The binder covers a largely hydrophobic surface of integration host factor subunit beta from Planctomycetia. Several helices and strands form this surface, which is lined with leucine, isoleucine and phenylalanine side chains and also includes a few arginines.

Target sequence: MTKQDIVRALCERLDMPKAQAQQVVQTTFDALIDSLVQEGRVELRNFGVFQIKQRQGRTARNPRTGEAVHVEPRSSVSFKPGKEMEDRVRQLDKPQVAQSTPSPKQPAAQFGHAPPNTASEPGYS

Starting design, a three-helix minibinder of 65 residues: SESRYEEELKYSENPELMSLAMAIGALLMLAEEMEKNGEDSTAVKAAAEILMDKYIDEVEKIYNQ

Backbone model:
Amino acid sequence: MTKQDIVRALCERLDMPKAQAQQVVQTTFDALIDSLVQEGRVELRNFGVFQIKQRQGRTARNPRTGEAVHVEPRSSVSFKPGKEMEDRVRQLDKPQVAQSTPSPKQPAAQFGHAPPNTASEPGYS
Amino acid sequence: SESRYEEELKYSENPELMSLAMAIGALLMLAEEMEKNGEDSTAVKAAAEILMDKYIDEVEKIYNQ
């Protein structure tokens, strides 16, 4: 999954102009990363928690390699799903299709007509 | 057991899951910021929901392999 896949989702499902979607995706990714770097942890309600996983690439920094990567970018991101996401995942009892197409409920997001600010409600757009 | 399942989701050895999780997180952070500024976050939240569904689909693919 790449930033382009997210942009496509915004354009297709929300009828968002491509240039706007690209800017949104890029800016928000940077913001998430910045928050993780600064605080080591970002908790998102109803989704989960991101944390920087650090393994001290301290002494491992040997000359060349250790100098950089070698240090084994001990700083990597881990994600721990929250309860609500866990519940969604646990509904994977095989008929996953039924899960991934709750759309019947709001497939027509209707966002195309309502300016973003109009609906206030995501599903009605 | 359950810990193992939770841990698998937590460390996201699958790059696809991690990319999705980060994308979802970024959108949710944006939505919070937009609301703090009085802006309409509906479209962004909807995009996050779409990606959450995709995240679940990817987990299922991995679990079924």
């Amino acid at each position: 999954m790449t930033k382009q896949d997210i942009v496509r989702a915004l354009c297709e499902r929300l009828d968002m102009p491509k240039a706007q979607a690209q800017q949104v995706v890029q800016t928000t990714f940077d913001a998430l990363i910045d928050s993780l770097v600064q605080e080591g942890r970002v908790e998102l309600r109803n989704f989960g928690v991101f944390q920087i996983k650090q393994r001290q690439g301290r002494t491992a920094r040997n000359p060349r390699t250790g100098e950089a990567v070698h240090v084994e970018p001990r700083s990597s991101v881990s994600f721990k799903p929250g309860k609500e996401m866990e519940d969604r995942v646990r509904q994977l009892d095989k008929p996953q299709v039924a899960q991934s197409t709750p759309s019947p409920k709001q497939p027509a997001a209707q966002f195309g007509h309502a300016p973003p600010n109009t609906a206030s409600e995501p599903g009605y757009s | 057991s359950e810990s193992r399942y939770e841990e698998e989701l937590k460390y996201s050895e699958n790059p696809e899951l991690m990319s999705l999780a980060m994308a979802i997180g970024a959108l949710l952070m944006l939505a919070e910021e937009m609301e703090k500024n009085g802006e309409d976050s509906t479209a962004v939240k909807a995009a996050a929901e779409i990606l959450m569904d995709k995240y679940i689909d990817e987990v299922e693919k991995i679990y079924n392999q």

All structures and outcomes here are computed, not measured. Each step alters the best design so far. The residues being changed are always the binder's, and those they contact are the target's.

Step 1. What comes of phenylalanine in place of both Leu9 and Leu27, with serine in place of Ala46? Leu27, in helix 2, rests on target Ile6; the others have no lasting contact.

Prediction: The changes are neutral, and the starting design stays. Phe27 reaches Leu10 as well as Ile6 and Ser46 grazes Arg13, but binder Ala23 loses Ile6, perhaps offsetting the extra packing.

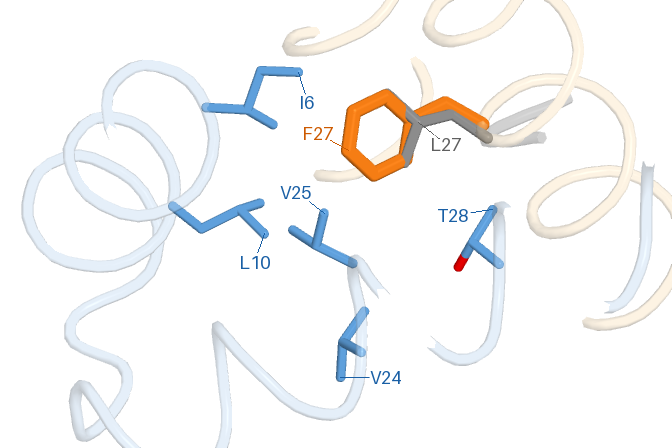
Phenylalanine (orange) in place of Leu27 (gray), with target residues including Ile6 and Leu10 in blue. Only one of the repeated predictions is pictured each time, with dashes for its possible hydrogen bonds; the text counts only contacts that most of the models share.

Step 2. How does the design fare with alanine in place of Ser12 and glutamine in place of Glu60? Ser12, in a loop, brushes target Phe79, while Glu60 in helix 3 lies against Leu92.

Prediction: It scores level with the start, and neither change is kept. The binder shifts, Ala12 skims Ser78 and Phe79, and Gln60 adds a hydrogen bond to the Val89 backbone without evident benefit.

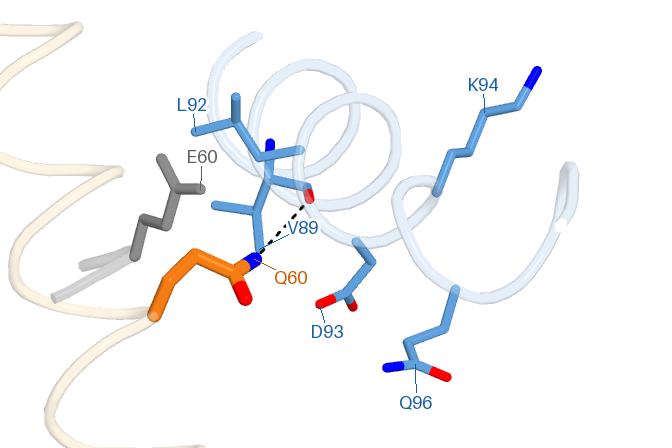
Glutamine in place of Glu60, with target Val89 and Leu92.

Step 3. What about threonine in place of Ser3, proline in place of Ala43 and lysine in place of Met52? Ser3 has no regular partner; in helix 3, Ala43 meets target Leu14, and Met52 meets Phe47 and Met85.

Prediction: This is a predicted gain, and all three carry forward. Pro43 and Lys52 preserve the old packing, and Lys52 also hydrogen-bonds to the Asn46 backbone. Lysine's greasy stem and polar tip may suit this spot, though its contribution is not isolated.

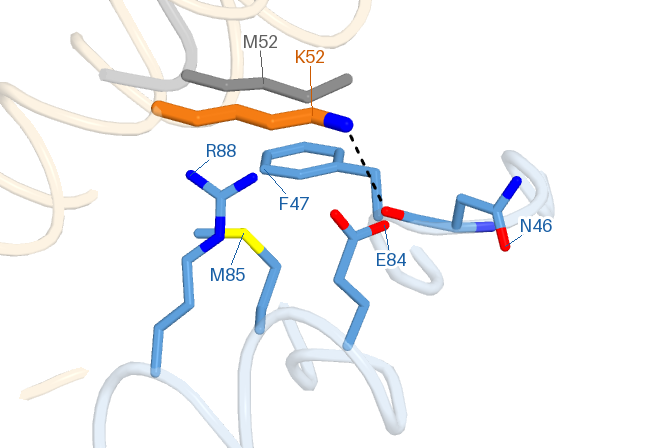
Lysine in place of Met52, with target Asn46, Phe47 and Met85.

Step 4. What does leucine do in place of both Glu8 and Ala47? Glu8, in helix 1, has no stable contact, and Ala47 in helix 3 just reaches target Ala9.

Prediction: The pair outperforms the best design so far in silico and is kept. Leu8 settles on Val77 and Leu47 on Ala9. Binder Arg4 gains a salt bridge to target Asp34, and binder Tyr5 meets Lys3 and Phe29. Fuller engagement of helix 1 may outweigh a lost hydrogen bond from binder Ser12 to the Phe79 backbone.

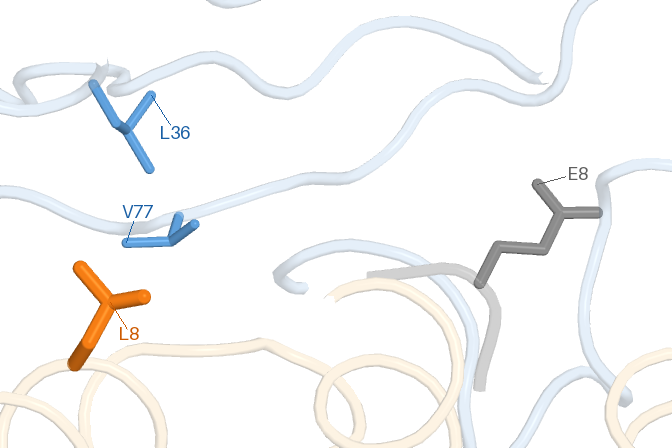
Leucine in place of Glu8, with target Leu36 and Val77 and the old binder overlaid on the new pose.

Step 5. Does isoleucine in place of Leu47, which sits on target Ala9, make a difference?

Prediction: The change is neutral, so leucine stays. Ile47 contacts Ala9 and Arg13, suggesting that either hydrophobic shape fits.

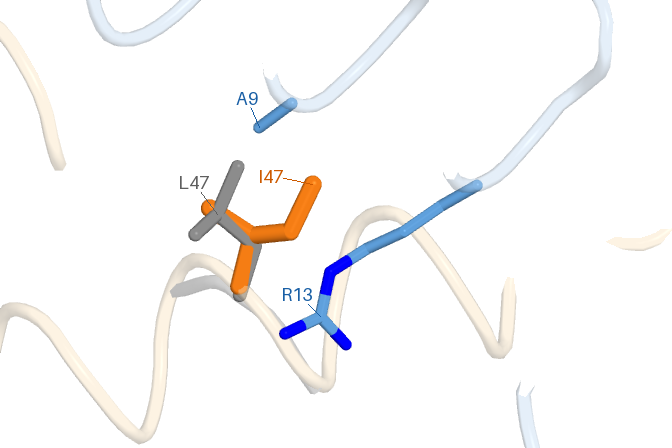
Isoleucine in place of Leu47, with target Ala9 and Arg13 and the old binder overlaid on the new pose.

Step 6. What follows from arginine in place of Leu27 and asparagine in place of Glu49? Leu27 now lightly touches target Ile6 and Leu10. Glu49, in helix 3, pairs with Arg88 while lying near the like-charged Glu84.

Prediction: The predicted loss is large, and both are dropped. The binder cannot be placed reliably, so its new contacts are unknown. A charge facing hydrophobic residues, removal of the salt bridge, or both could be responsible.

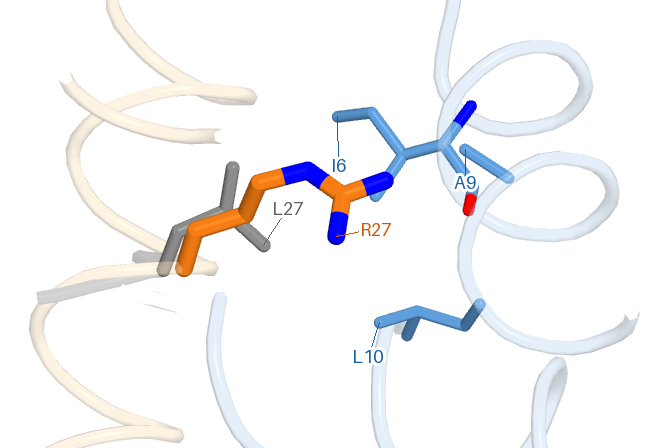
Arginine in place of Leu27, overlaid on the earlier design's pose, with target Ile6, Ala9 and Leu10.

Step 7. What happens with aspartate in place of Tyr11, phenylalanine in place of Met22, alanine in place of Gly25 and glutamate in place of Ala46? Tyr11 lies on target Ser76. In helix 2, Met22 contacts Leu32 and Phe50, while Gly25 skims Leu32, Leu44 and Phe47. Ala46 grazes Arg13.

Prediction: The set scores above the best design so far and is adopted. Phe22 keeps methionine's partners and adds Ile33, Leu36 and Val77, and Ala25 fits against Leu32, Leu44 and Phe50. Glu46 forms a salt bridge with Arg13, while Asp11 only brushes the strand around Ser75. Better filling of the hydrophobic surface and the new charge pair may both help.

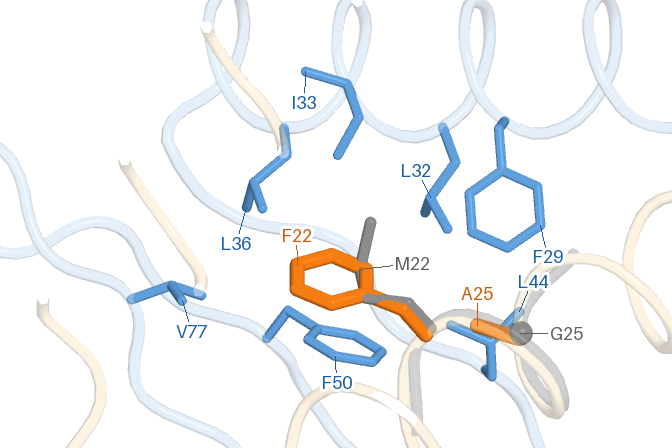
Phenylalanine in place of Met22 and alanine in place of Gly25, with target Leu32, Leu36, Leu44 and Phe50.

Step 8. What is the effect of proline in place of Ser1, isoleucine in place of Phe22 and glutamine in place of Glu46? Ser1 just reaches target Asp30, Phe22 spans the cluster around Leu32 and Phe50, and Glu46 pairs with Arg13.

Prediction: The combination is strongly deleterious and is discarded. Ile22 reaches only Phe29 and Phe50, and neither Pro1 nor Gln46 holds a contact. Reduced packing and the missing salt bridge are both plausible causes.

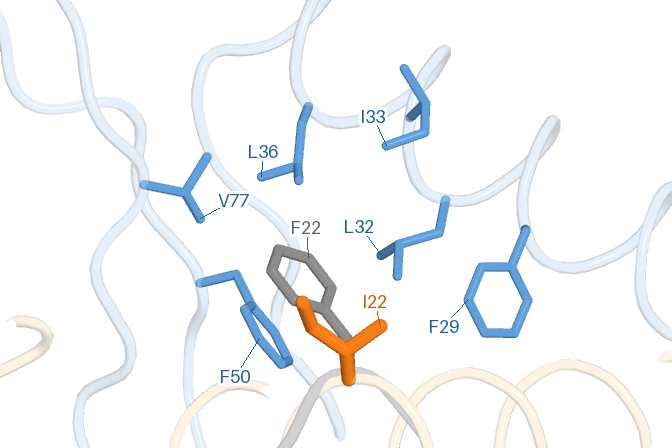
Isoleucine in place of Phe22, with target Phe29, Leu32 and Phe50.

Step 9. How do glycine in place of Met18 and leucine in place of Ser19 fare? Early in helix 2, Met18 lies across target Phe50, Val77, Ser78 and Phe79, and Ser19 hydrogen-bonds to the Met1 backbone.

Prediction: They underperform in silico and are left behind. The pose moves, with Gly18 only grazing Phe111 and Leu19 grazing Met1. Glycine has no side chain to cover the strands and leucine has no hydroxyl for the bond, so either could contribute.

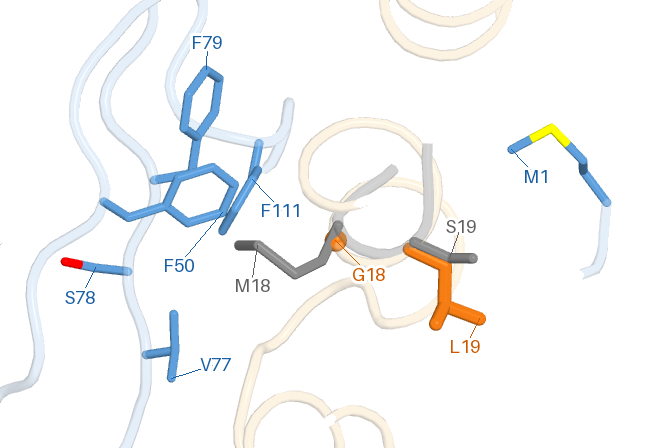
Glycine in place of Met18 and leucine in place of Ser19, with target Met1, Phe50 and Phe79.

Step 10. What about lysine in place of Met18 with isoleucine in place of Phe22? Both existing side chains press on target Phe50 and Val77, among others.

Prediction: A predicted loss results, and neither is kept. Lys18 contacts Val77 and bonds to its backbone but gives up methionine's other partners, while Ile22 again meets only Phe29 and Phe50. The hydrogen bond apparently cannot repay the lost packing.

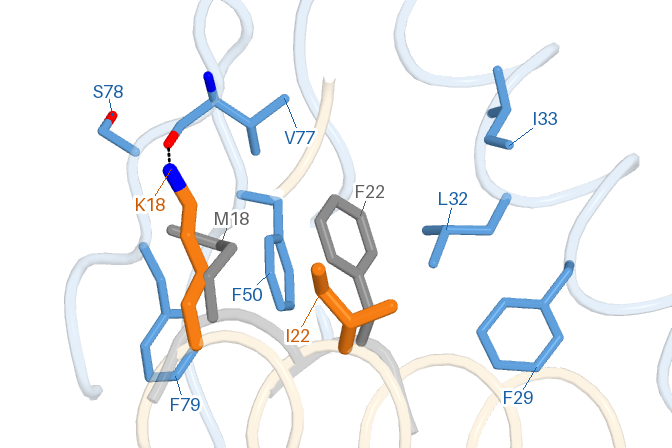
Lysine in place of Met18 and isoleucine in place of Phe22, with target Phe29, Phe50 and Val77.

Step 11. What comes of tryptophan in place of Phe22, valine in place of Met29 and phenylalanine in place of Glu49? Phe22 occupies its hydrophobic cluster, Met29 in helix 2 covers target Ala31 and Leu32, and Glu49 pairs with Arg88.

Prediction: The variant scores below the best design so far, which stands. Trp22, though larger, loses Ile33 and Val77. Val29 meets Thr28 and Leu32, and Phe49 finds no partner. Shape may matter more than bulk at position 22, but the lost salt bridge could also explain the result.

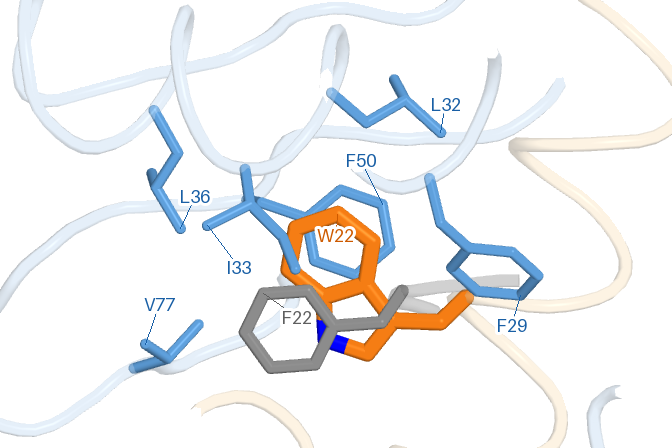
Tryptophan in place of Phe22, with target Leu32, Ile33, Leu36 and Phe50.

Step 12. What happens with glutamine in place of Leu8, aspartate in place of Glu46, leucine in place of Ile56 and asparagine in place of Tyr63? Leu8 contacts target Ile33 and Val77. Along helix 3, Glu46 pairs with Arg13, Ile56 rests on Met85, Arg88 and Leu92, and Tyr63 brushes Asp93.

Prediction: These changes are predicted to be deleterious and are dropped. Gln8 and Asp46 scarcely reach Val77 and Arg13 respectively, Leu56 loses Leu92, and Asn63 holds no contact. Added polarity at position 8, shorter reach at 46 and different branching at 56 may each cost something.

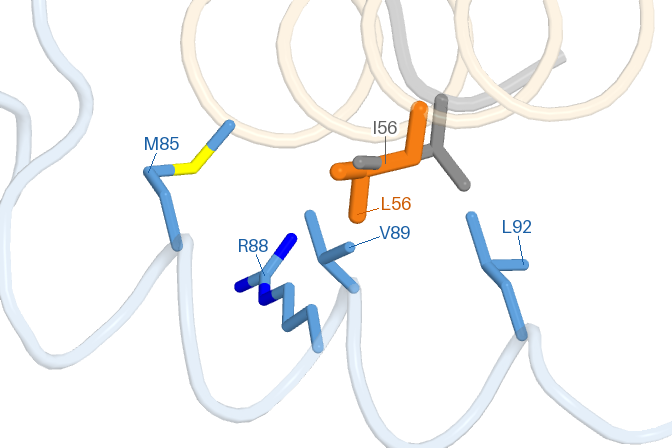
Leucine in place of Ile56, with target Met85, Arg88 and Leu92.

Step 13. How does the design respond to glycine in place of Leu30, arginine in place of Glu49 and methionine in place of Ile56? Leu30, in helix 2, sits against target Leu10 and Val24; Glu49 pairs with Arg88, and Ile56 spans Met85, Arg88 and Leu92.

Prediction: It underperforms by a wide margin in silico, so nothing carries forward. Gly30 merely skims Thr28, Arg49 has no stable partner, and Met56 trades Leu92 for Val89. Binder Glu46 also loses its bridge to Arg13. Stripping a hydrophobic side chain and reversing a charge beside Arg88 are likely contributors.

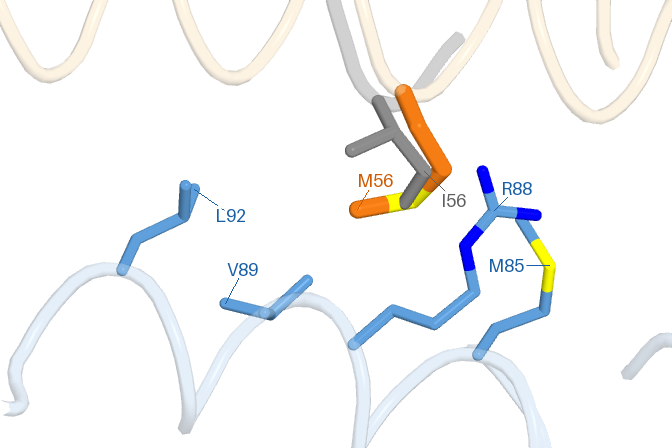
Methionine in place of Ile56, with target Met85, Val89 and Leu92.

Step 14. What follows from tyrosine in place of Arg4 and serine in place of Ala23? Arg4, in helix 1, leans on target Ile33 and Val37, and Ala23 in helix 2 on Ile6.

Prediction: The pair brings a predicted gain and is retained. Tyr4 keeps arginine's partners, adds Ile52 and Ser75, and hydrogen-bonds to the latter. Ser23 makes only light contacts, while binder Asp11 gains a salt bridge to Arg74. An aromatic ring probably suits this nonpolar patch, although the two changes are not separated.

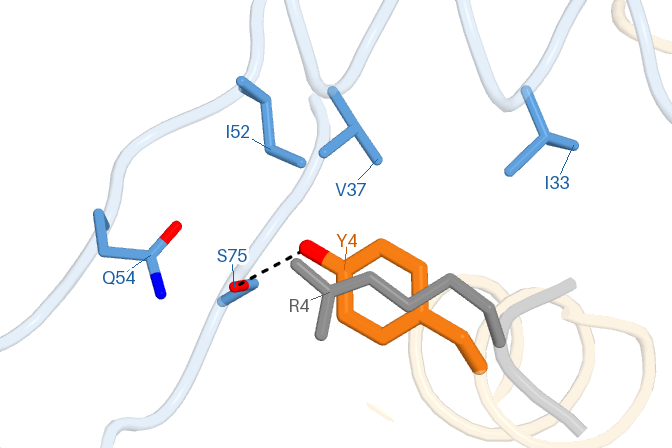
Tyrosine in place of Arg4, with target Ile33, Val37, Ile52 and Ser75.

Step 15. Does isoleucine in place of Leu20, a helix 2 residue that grazes target Met1, make a difference?

Prediction: The change is predicted to be beneficial and is kept. Ile20 still only grazes Met1. Binder Lys54 gains contact with Met1, while binder Tyr4 and Leu8 let go of Ser75, hydrogen bond included. These contacts do not clearly explain the gain.

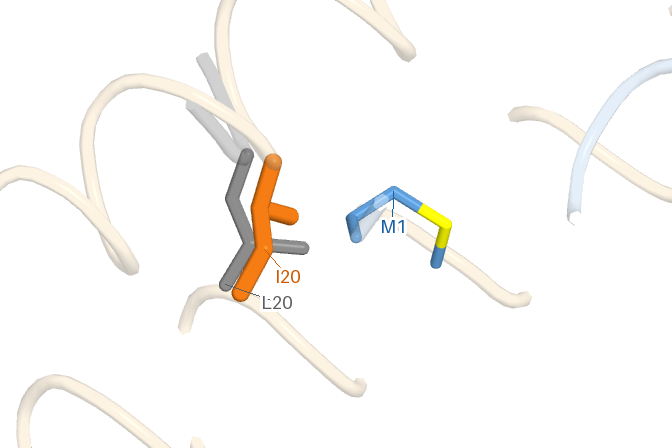
Isoleucine in place of Leu20, with target Met1.

Step 16. What do arginine in place of Ser12 and asparagine in place of Glu13 do? In the loop after helix 1, Ser12 lightly touches target Val77 and Glu13 has no regular partner.

Prediction: They score far below the best design so far and are discarded. Arg12 holds no contact, and Asn13 brushes Val77. Helix 1 appears to relocate: binder Tyr4 leaves Ile33 and Val37, and binder Tyr5 exchanges Lys3 for Val89 and Asp93.

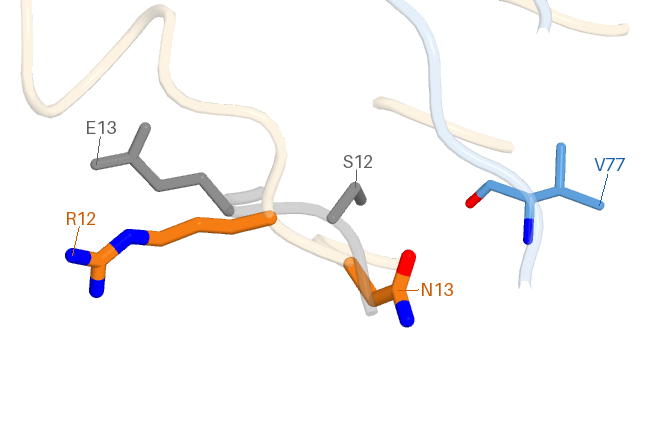
Arginine in place of Ser12 and asparagine in place of Glu13, with target Val77 and the old binder overlaid on the new pose.

Step 17. What does arginine in place of Ser12, beside target Val77, do alone?

Prediction: It gives a large predicted loss by itself, so serine stays. Arg12 again has no lasting contact, and binder Tyr4, Tyr5 and Phe22 lose target Val37, Lys3 and Val77 respectively. Since alanine is tolerated in step 2, this loop may need a small residue to seat the neighbouring helices.

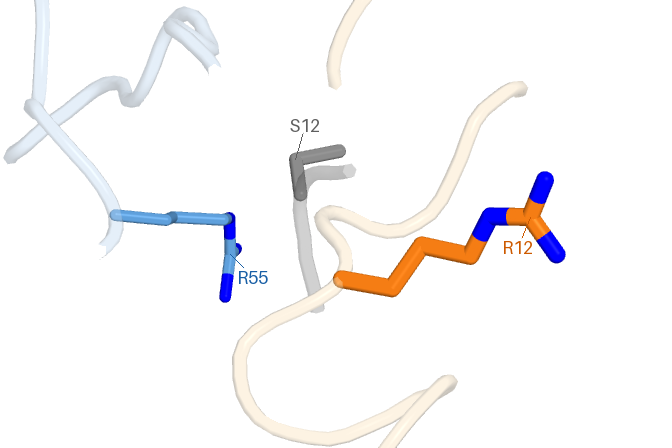
Arginine in place of Ser12, with target Arg55 and the old binder overlaid on the new pose.

The best design overall comes from step 15 and also carries the changes of steps 3, 4, 7 and 14. It scores far above the start in silico, and its interface is predicted with confidence.

Final sequence: SETYYEELLKDSENPELMSIAFSIAALLMLAEEMEKNGEDSTPVKELAEILKDKYIDEVEKIYNQ

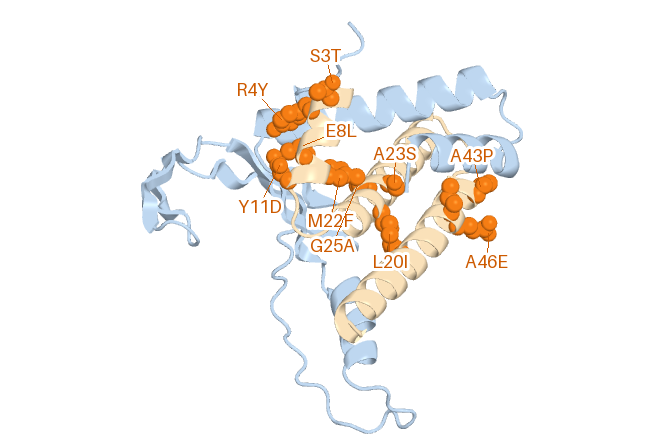
The final complex, with the target pale blue, the binder pale orange and side chains that differ from the start as orange spheres.

The predictions favor a hydrophobic face on binder helix 2. Met18 covers the target's strands, Phe22 spans Leu32, Ile33, Leu36, Phe50 and Val77, and small Ala25 fits beside it, with nonpolar Met29 and Leu30 farther along. Helix 1 extends this face with aromatic Tyr4 and Tyr5 and aliphatic Leu8. On helix 3, the favored designs have leucine or isoleucine at 47, isoleucine at 56, and glutamates at 46 and 49 to pair with target Arg13 and Arg88. They also keep binder Ser19 bonded to the target's Met1 backbone, and prefer isoleucine to leucine at 20.

The clearest thing to avoid is arginine at binder position 12. With less certainty, because the changes come in groups, the predictions also disfavor glycine at 18 or 30, charged or polar residues at 8, 18 or 27, isoleucine or tryptophan at 22, and giving up either of those glutamates.